# Binding a helix and a strand to a DUF192 protein

A tryptophan sits in a loop of the target, a DUF192 domain-containing protein from Variovorax, just ahead of a strand whose backbone is available for pairing. An 81-residue minibinder lays its own strand alongside and rests its first helix nearby. Every structure and binding effect described here is computed, and none is measured.

Target sequence: MTSLRIDALPSVDLDCNGRRLGVALYLAETFGARLRGLLGQPPLPHGVGLGIQPCSSVHGAGMRFALEVWFLDRSGLVLGIRALAPWRVIVHRGARSVIEWAPGEAQRLGVAVGDRLLQLPRRSAA

Starting binder: QAGLYAIIAVYIYANNGGNEDLYEETIEILKKLASGKEKEKLLRKIDEMIDKIEKFYEEEEEEDNPELELDFSEDEEEEDN

The predicted pose of the binder on its target:
């Protein structure tokens, strides 16, 4: 029960340094989707992310759960991985996009600061 | 709720090349939703946060300080108005 369903957004997978991650990254490319983020939505499951572009900051306005946020530059380089608590705004110098995830997602996927991410078409399950 | 619009206004401002029209609209909504001391406090908080954002962007880039984190939760916890 939410005012915005992220699964209606276009989605992609990610490559990390030549390794396909196998995620569903939903893309918030309209201004309204970028502003709303995950407001009014249930927590993200692992393997599901919300990408916001262009974006150099994130907000936890009205949220009741924490997120993990990846800050990326224009080339897809991971500049930072941070926890975002409710009622916080984080700004990252040089970021051009962000991805919001469930907490612990970077460790689960083996992604670190300094890695380079590229978008890939999603595959059907084999 | 006016506190939600305060954090959203700061978020809009912080996104470089932001939407000035939407920022102004957000401030106007806040002004309609809050009055008296609550409005004054929220507007002052916004000004403080914007000042921090401006100083953050004016500083030379440093690897130790690539991020600015702004906390709106403490002000709301203390208010009883």
């Amino acid at each position: 029960m939410t005012s915005l369903r992220i699964d209606a957004l276009p989605s992609v997978d990610l490559d990390c340094n030549g390794r396909r991650l196998g995620v569903a990254l939903y893309l918030a490319e309209t201004f309204g989707a970028r502003l709303r983020g995950l407001l009014g939505q249930p927590p993200l499951p692992h393997g599901v992310g919300l990408g916001i572009q262009p974006c150099s900051s994130v907000h936890g306005a009205g949220m009741r759960f924490a997120l993990e946020v990846w800050f990326l530059d224009r080339s897809g380089l991971v500049l930072g991985i941070r926890a975002l608590a409710p009622w916080r705004v984080i700004v990252h110098r040089g970021a051009r996009s962000v991805i919001e995830w469930a907490p612990g997602e970077a460790q689960r996927l083996g992604v670190a600061v300094g890695d380079r991410l590229l978008q890939l078409p999603r595959r059907s399950a084999a | 709720q006016a506190g939600l619009y305060a954090i959203i206004a700061v978020y809009i401002y912080a996104n470089n090349g932001g939407n000035e029209d939407l920022y102004e609209e957000t401030i106007e909504i806040l002004k309609k939703l809050a009055s008296g001391k609550e409005k004054e406090k929220l507007l002052r908080k916004i000004d403080e946060m914007i000042d921090k954002i401006e100083k953050f962007y004016e500083e030379e880039e440093e690897e130790d300080n690539p991020e600015l984190e702004l906390d709106f939760s403490e002000d709301e916890e203390e208010e009883d108005n």

The binder's strand and flanking loops run along target W87 to R93, while its first helix covers target S57 to A61. Each trial modifies the template, meaning the best design so far, and is compared with it.

## The serine patch and the strand edge

Trial 1 replaces A to F at position 14 and N to L at position 15, where the first helix ends. Binder A14 only grazes the target, while N15 hydrogen-bonds to target S56 and S57. The variant ranks far worse, with no reliable bound structure. Leucine cannot supply the amide's hydrogen bonds, and phenylalanine may crowd the site.

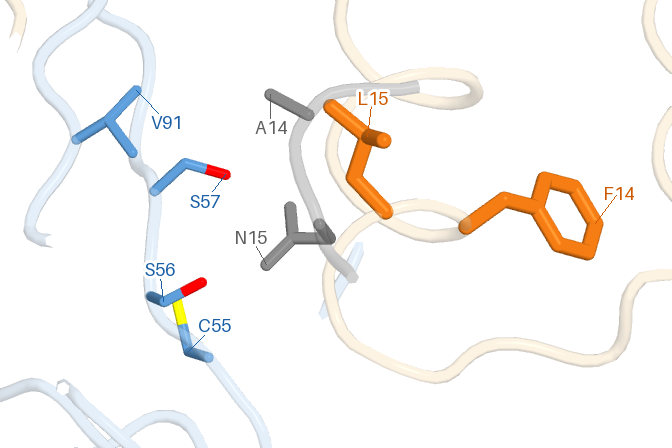
A to F at 14 and N to L at 15 near target S56, S57 and V91, with old side chains gray, new ones orange and target residues blue. Only one of the repeated predictions is pictured each time, with dashes for its possible hydrogen bonds; the description keeps to bonds found in a majority of the models.

Trial 2 makes replacements of E to P at positions 69 and 76. Binder E69 forms a salt bridge with target R88 and lies against I90; E76 has no lasting contact. The predicted loss is large, and the binder's placement becomes uncertain. Proline at 69 removes the charge and probably distorts the strand.

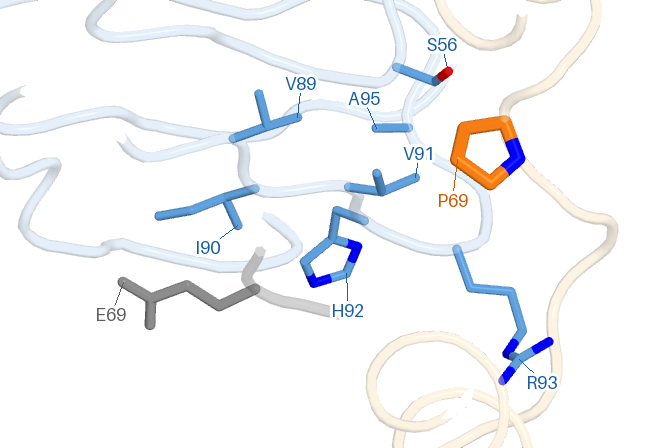
E to P at 69, overlaid on the template's pose, near target V89, I90 and V91.

Trial 3 changes the third helix, F to L at position 56 and Y to R at position 57. Both rings touch target V91, and binder F56 also meets target R93. Computed binding goes down sharply, leaving no dependable pose. Aromatic surface is lost, and the new arginine may repel target R93.

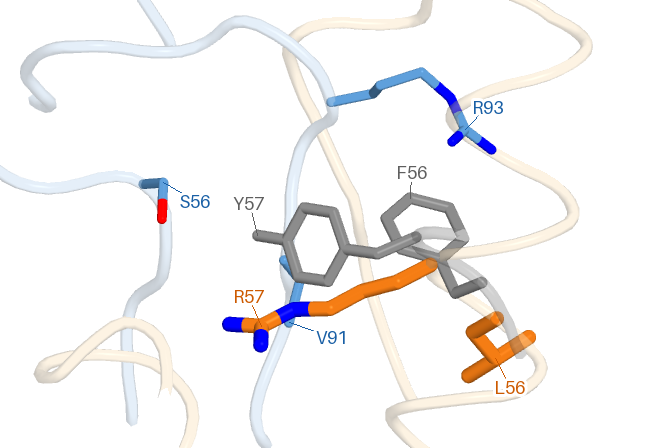
F to L at 56 and Y to R at 57, overlaid on the template's pose, beside target V91 and R93.

Trial 4 combines E to Q at position 61, a loop residue without steady contact, with E to M at position 69, the partner of target R88. It ranks far worse and yields no trustworthy complex. Methionine suits a strand but cannot form the salt bridge, a plausible cost.

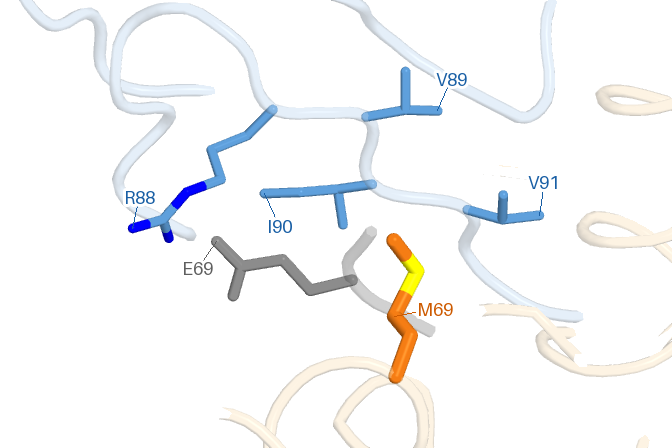
E to M at 69, overlaid on the template's pose, near target R88 and I90.

## The first helix and the strand's side chains

Trial 5 introduces Y to T at position 11 and P to D at position 66. Binder Y11 lies against target L35, S57, V58 and H59; P66 touches target H92 and pairs with the R93 backbone. Predicted affinity increases, and both replacements enter the template. T11 gains a backbone hydrogen bond to target S57, perhaps because a smaller residue lets the helix settle, and D66 adds a salt bridge with target R93. Either could be responsible.

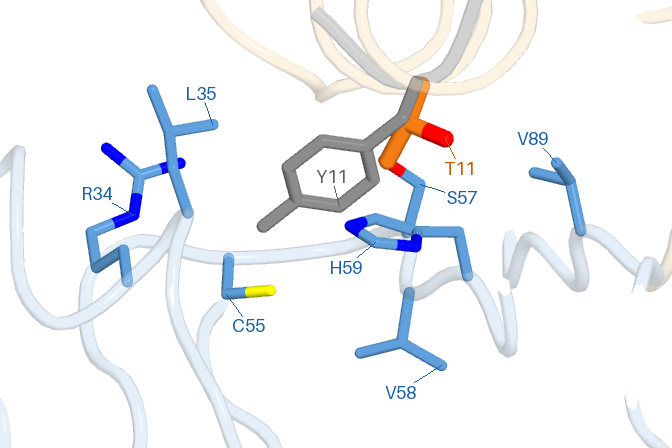
Y to T at 11, facing target S57, V58 and H59.

Trial 6 tests G to R at position 3 and E to Y at position 67. Binder G3 hardly reaches target W87, while E67 touches target H92 and forms a salt bridge with R82. The variant ranks better and becomes the template. R3 now rests on target W87, and Y67 on target R82 and I90. The added packing appears to outweigh the lost charge pair.

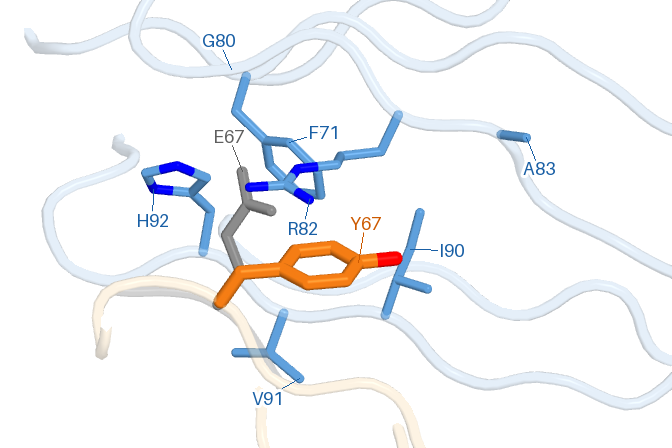
E to Y at 67, near target R82, I90 and H92.

Trial 7 brings L to F at position 70 and F to M at position 72. Both original residues touch target V89 and pair with the target backbone; F72 also covers target W87. A large predicted loss follows. Those contacts survive, but binder I7 leaves target V89 and T11 loses its bond to target S57. The reshaped side chains may displace the neighboring helix.

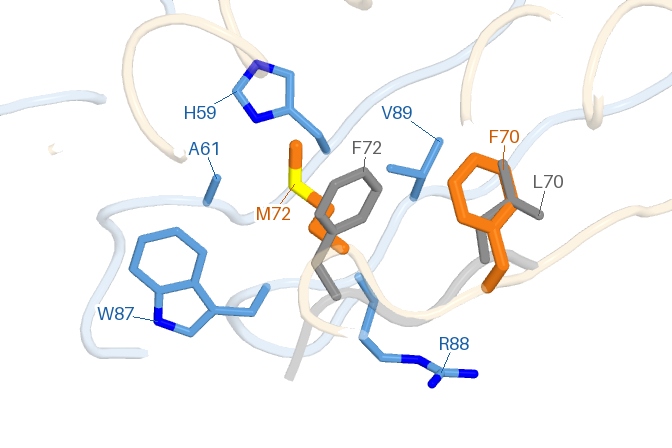
L to F at 70 and F to M at 72, beside target W87 and V89.

Trial 8 pairs N to T at position 15 with L to F at position 68. Binder N15 bonds to target S56 and S57, and L68 meets target V91 through both backbone and side chain. Computed binding goes down. Threonine keeps much of the polar network but misses the side-chain bond to the target S57 backbone. F68 stops packing against target V91, so both replacements are suspect.

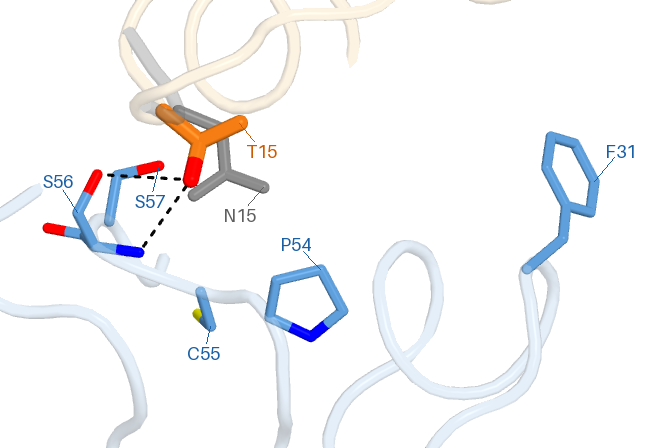
N to T at 15, near target S56 and S57.

## The arginine loop and its neighbors

Trial 9 makes F to I at position 56 and Y to E at position 67. Binder F56 lies against target V91 and R93, and Y67 against target R82 and I90. Predicted affinity decreases greatly. I56 retains only a backbone bond to target R93, while E67 restores the salt bridge with target R82. That charge pair seems poor compensation for the missing rings.

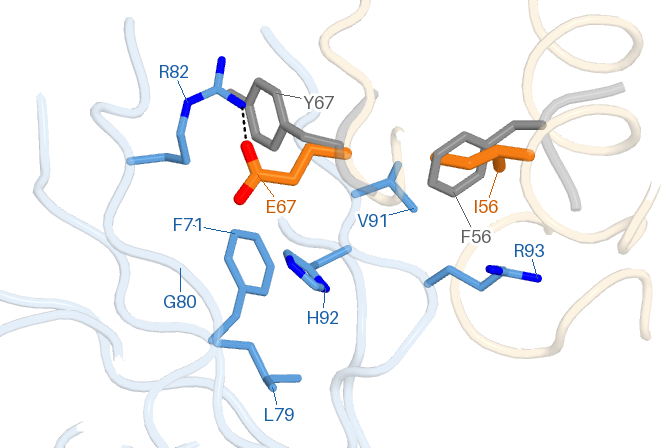
F to I at 56 and Y to E at 67, near target R82, V91 and R93.

Trial 10 alters a binder loop, E to Y at position 61 and E to D at position 62. In this template E61 touches target R93, and E62 has no stable partner. The result is a predicted gain, and both are carried forward. Y61 lies against target R93 and hydrogen-bonds to the G94 backbone. Since D62 makes no lasting contact, tyrosine is the likelier contributor, although it is not tested alone.

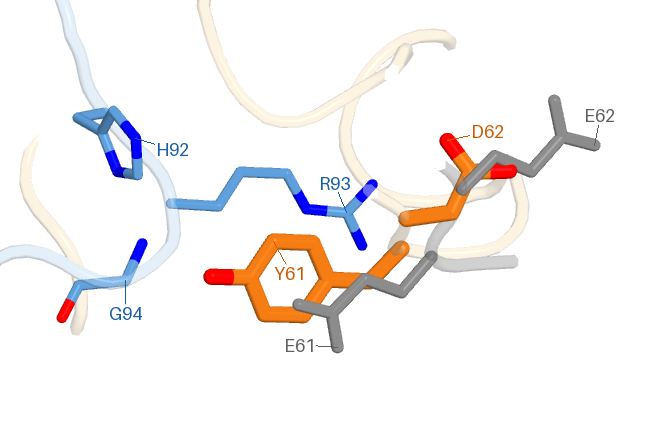
E to Y at 61 and E to D at 62, beside target R93 and G94.

Trial 11 applies T to Y at position 11 and Y to E at position 61. Binder T11 nestles against target S57, V58, H59 and V89, while Y61 holds target R93 and G94. The variant ranks far worse. E61 has no steady contact, and Y11 keeps the backbone bond to target S57 but gives up V89. Lost loop contacts and extra bulk under the helix may both matter.

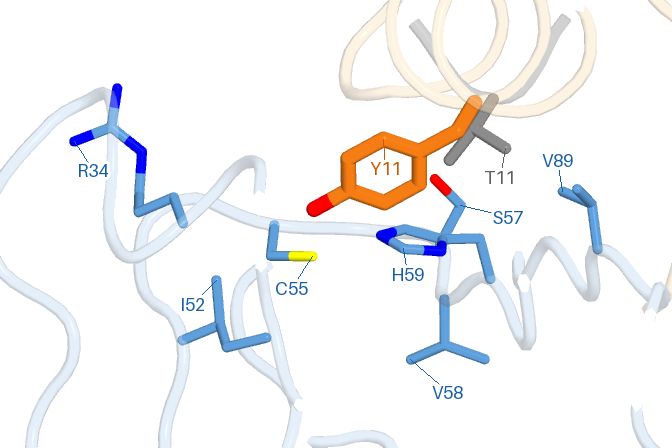
T to Y at 11, near target C55, S57, H59 and V89.

Trial 12 uses D to P at position 66 and Y to E at position 67. Binder D66 hydrogen-bonds to target H92, and Y67 spans target F71, R82 and I90. Predicted affinity decreases. Proline preserves the backbone pairing with target R93 but loses the H92 bond. Glutamate again trades broad packing for a salt bridge, apparently unfavorably.

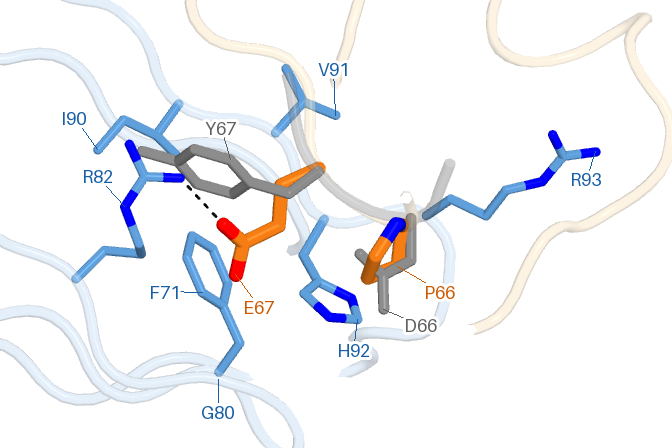
D to P at 66 and Y to E at 67, near target F71, R82, H92 and R93.

## Along the paired strands

Trial 13 substitutes L to M at position 68 and E to Y at position 69, which contact target V91 and target R88 and I90, respectively. There is a predicted loss. M68 keeps leucine's contacts, while Y69 hydrogen-bonds to target R82 and abandons R88. As in the earlier trials at 69, losing the acid may be the cost.

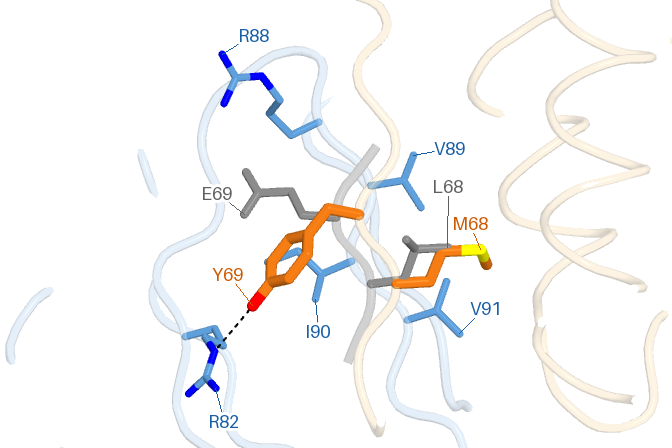
L to M at 68 and E to Y at 69, along target R82, R88, I90 and V91.

Trial 14 joins Y to E at position 67 with L to I at position 70. Binder Y67 covers target F71, R82 and I90, and L70 touches target V89. The design ranks worse. E67 again leaves target F71 and I90, and I70 keeps its backbone pairing but no longer packs against target V89. Both replacements shed nonpolar contact, the likely reason.

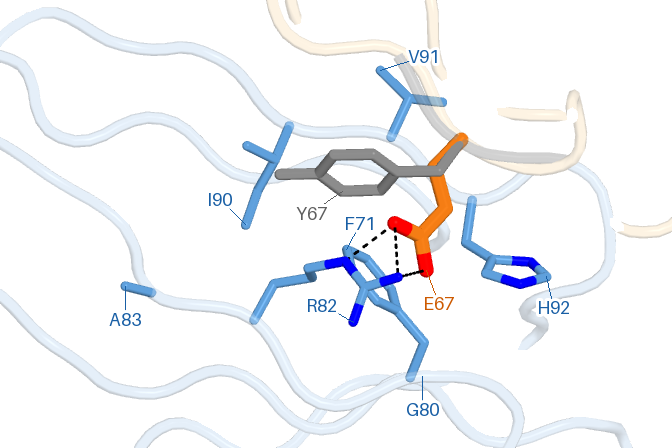
Y to E at 67, near target F71, R82 and I90.

Trial 15 trims I to V at position 12 and D to A at position 66. Binder I12 touches target F31 and L35, while D66 bonds to target H92 and R93. Computed binding is about unchanged, and the template stays. V12 loses its contacts; A66 keeps the packing on target H92 and the backbone pairing with R93. Neither original side chain seems essential.

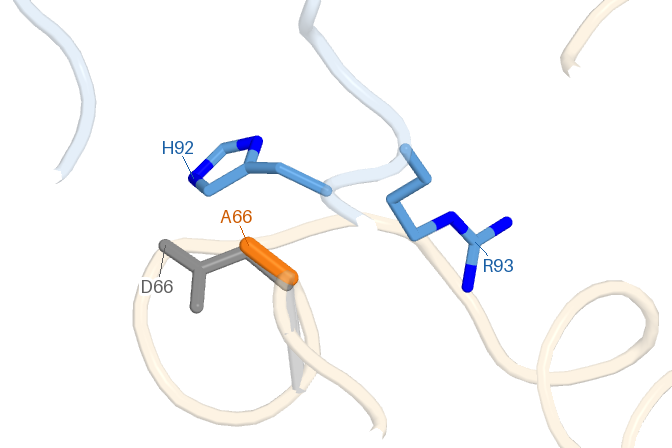
D to A at 66, beside target H92 and R93.

## The ends of the first helix and the facing strand

Trial 16 makes N to I at position 15 and N to S at position 16. Binder N15 touches target F31 and bonds to S56 and S57, and the N16 backbone bonds to target S56. Computed binding goes down steeply. I15 retains only the F31 contact, and S16 merely brushes target S56. The serine patch probably needs polar partners.

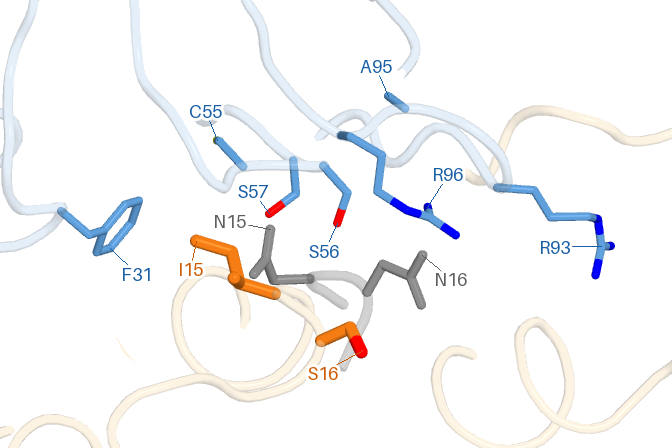
N to I at 15 and N to S at 16, near target F31, S56 and S57.

Trial 17 combines E to D at position 60, which scarcely touches target R93, with L to F at position 68, which rests on target V91. It ranks worse. D60 remains peripheral, while F68 again keeps the backbone pairing without the side-chain packing. The ring seems to fit less well than leucine.

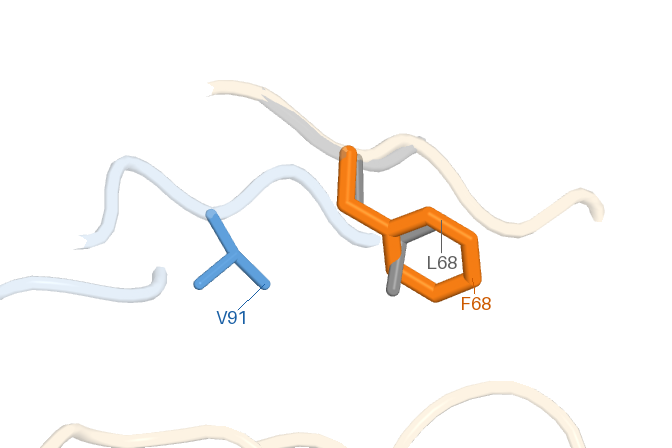
L to F at 68, beside target V91.

Trial 18 tries I to Y at position 7 and F to V at position 72. Binder I7 sits among target H59, A61, W87 and V89, and F72 covers target W87. The predicted loss is large. Y7 gains hydrogen bonds to the target backbone, but V72 stops packing on target W87, and binder T11 loses packing on target S57 and V58. Tyrosine may wedge the helix out of place.

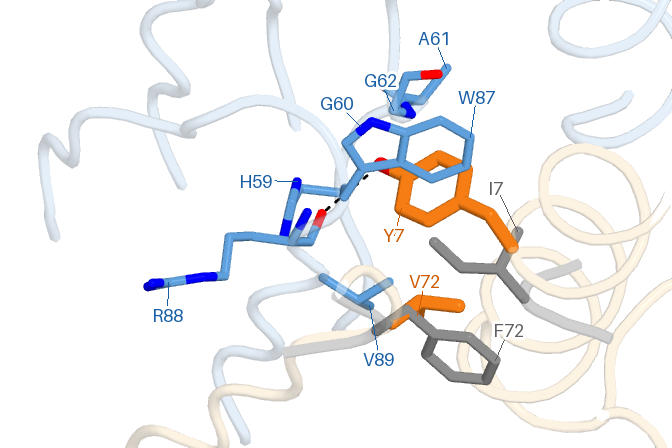
I to Y at 7 and F to V at 72, near target A61, G62, W87 and V89.

Trial 19 tests L to H at position 4 and F to E at position 56. Binder L4 touches target L39 and A61, and F56 lies along target R93. Predicted affinity decreases markedly. H4 exchanges target L39 for W87, while E56 keeps only a backbone bond to target R93 and forms no salt bridge. Lost hydrophobic packing at either position could explain the result.

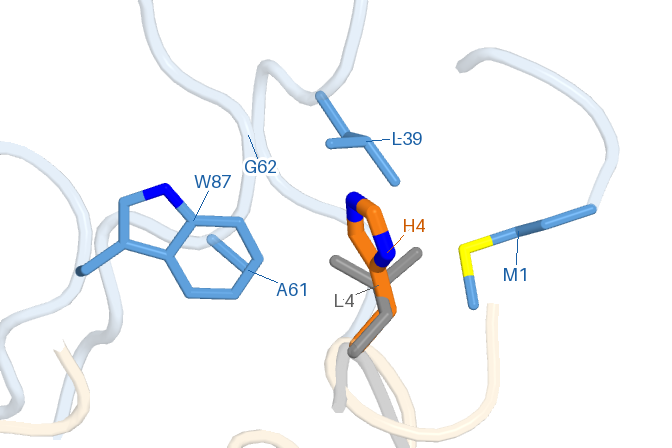
L to H at 4, near target L39, A61 and W87.

## The assembled interface

The best design comes from trial 10 and differs from the start by R3, T11, Y61, D62, D66 and Y67. It ranks far better than the starting binder, with a confidently predicted interface.

Final binder: QARLYAIIAVTIYANNGGNEDLYEETIEILKKLASGKEKEKLLRKIDEMIDKIEKFYEEEYDEDNDYLELDFSEDEEEEDN

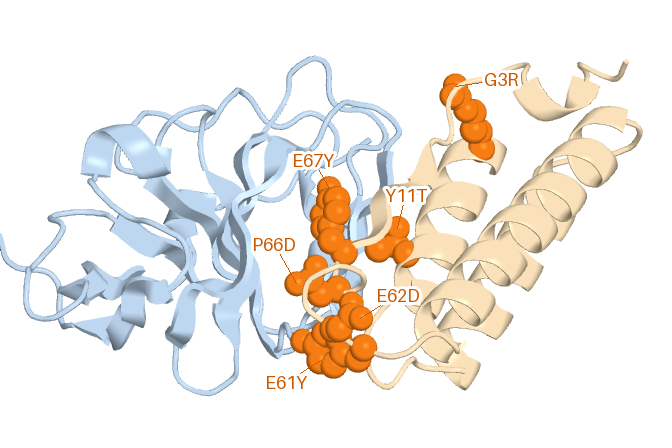
The final complex, with the target pale blue, the binder pale orange and the changed side chains as orange spheres.

The predictions favor a binder that pairs its backbone along target W87 to R93, with L68 and L70 against the target's valines, an acid at 69 for target R88, and F72 on target W87. They favor aromatic residues at binder positions 56 and 61 beside target R93, and tyrosine at 67 across target F71, R82 and I90. On the first helix, they favor aliphatic L4 and I7, a compact T11, and then N15 to hydrogen-bond with target S56 and S57. Positions 12 and 66 appear more forgiving.

Because the replacements come in pairs, these individual preferences are inferences. The modelled results argue against proline in the strand, nonpolar residues at 15, added bulk at 7, 11, 68 or 70, and exchanging the well-packed rings for glutamate, even beside an arginine.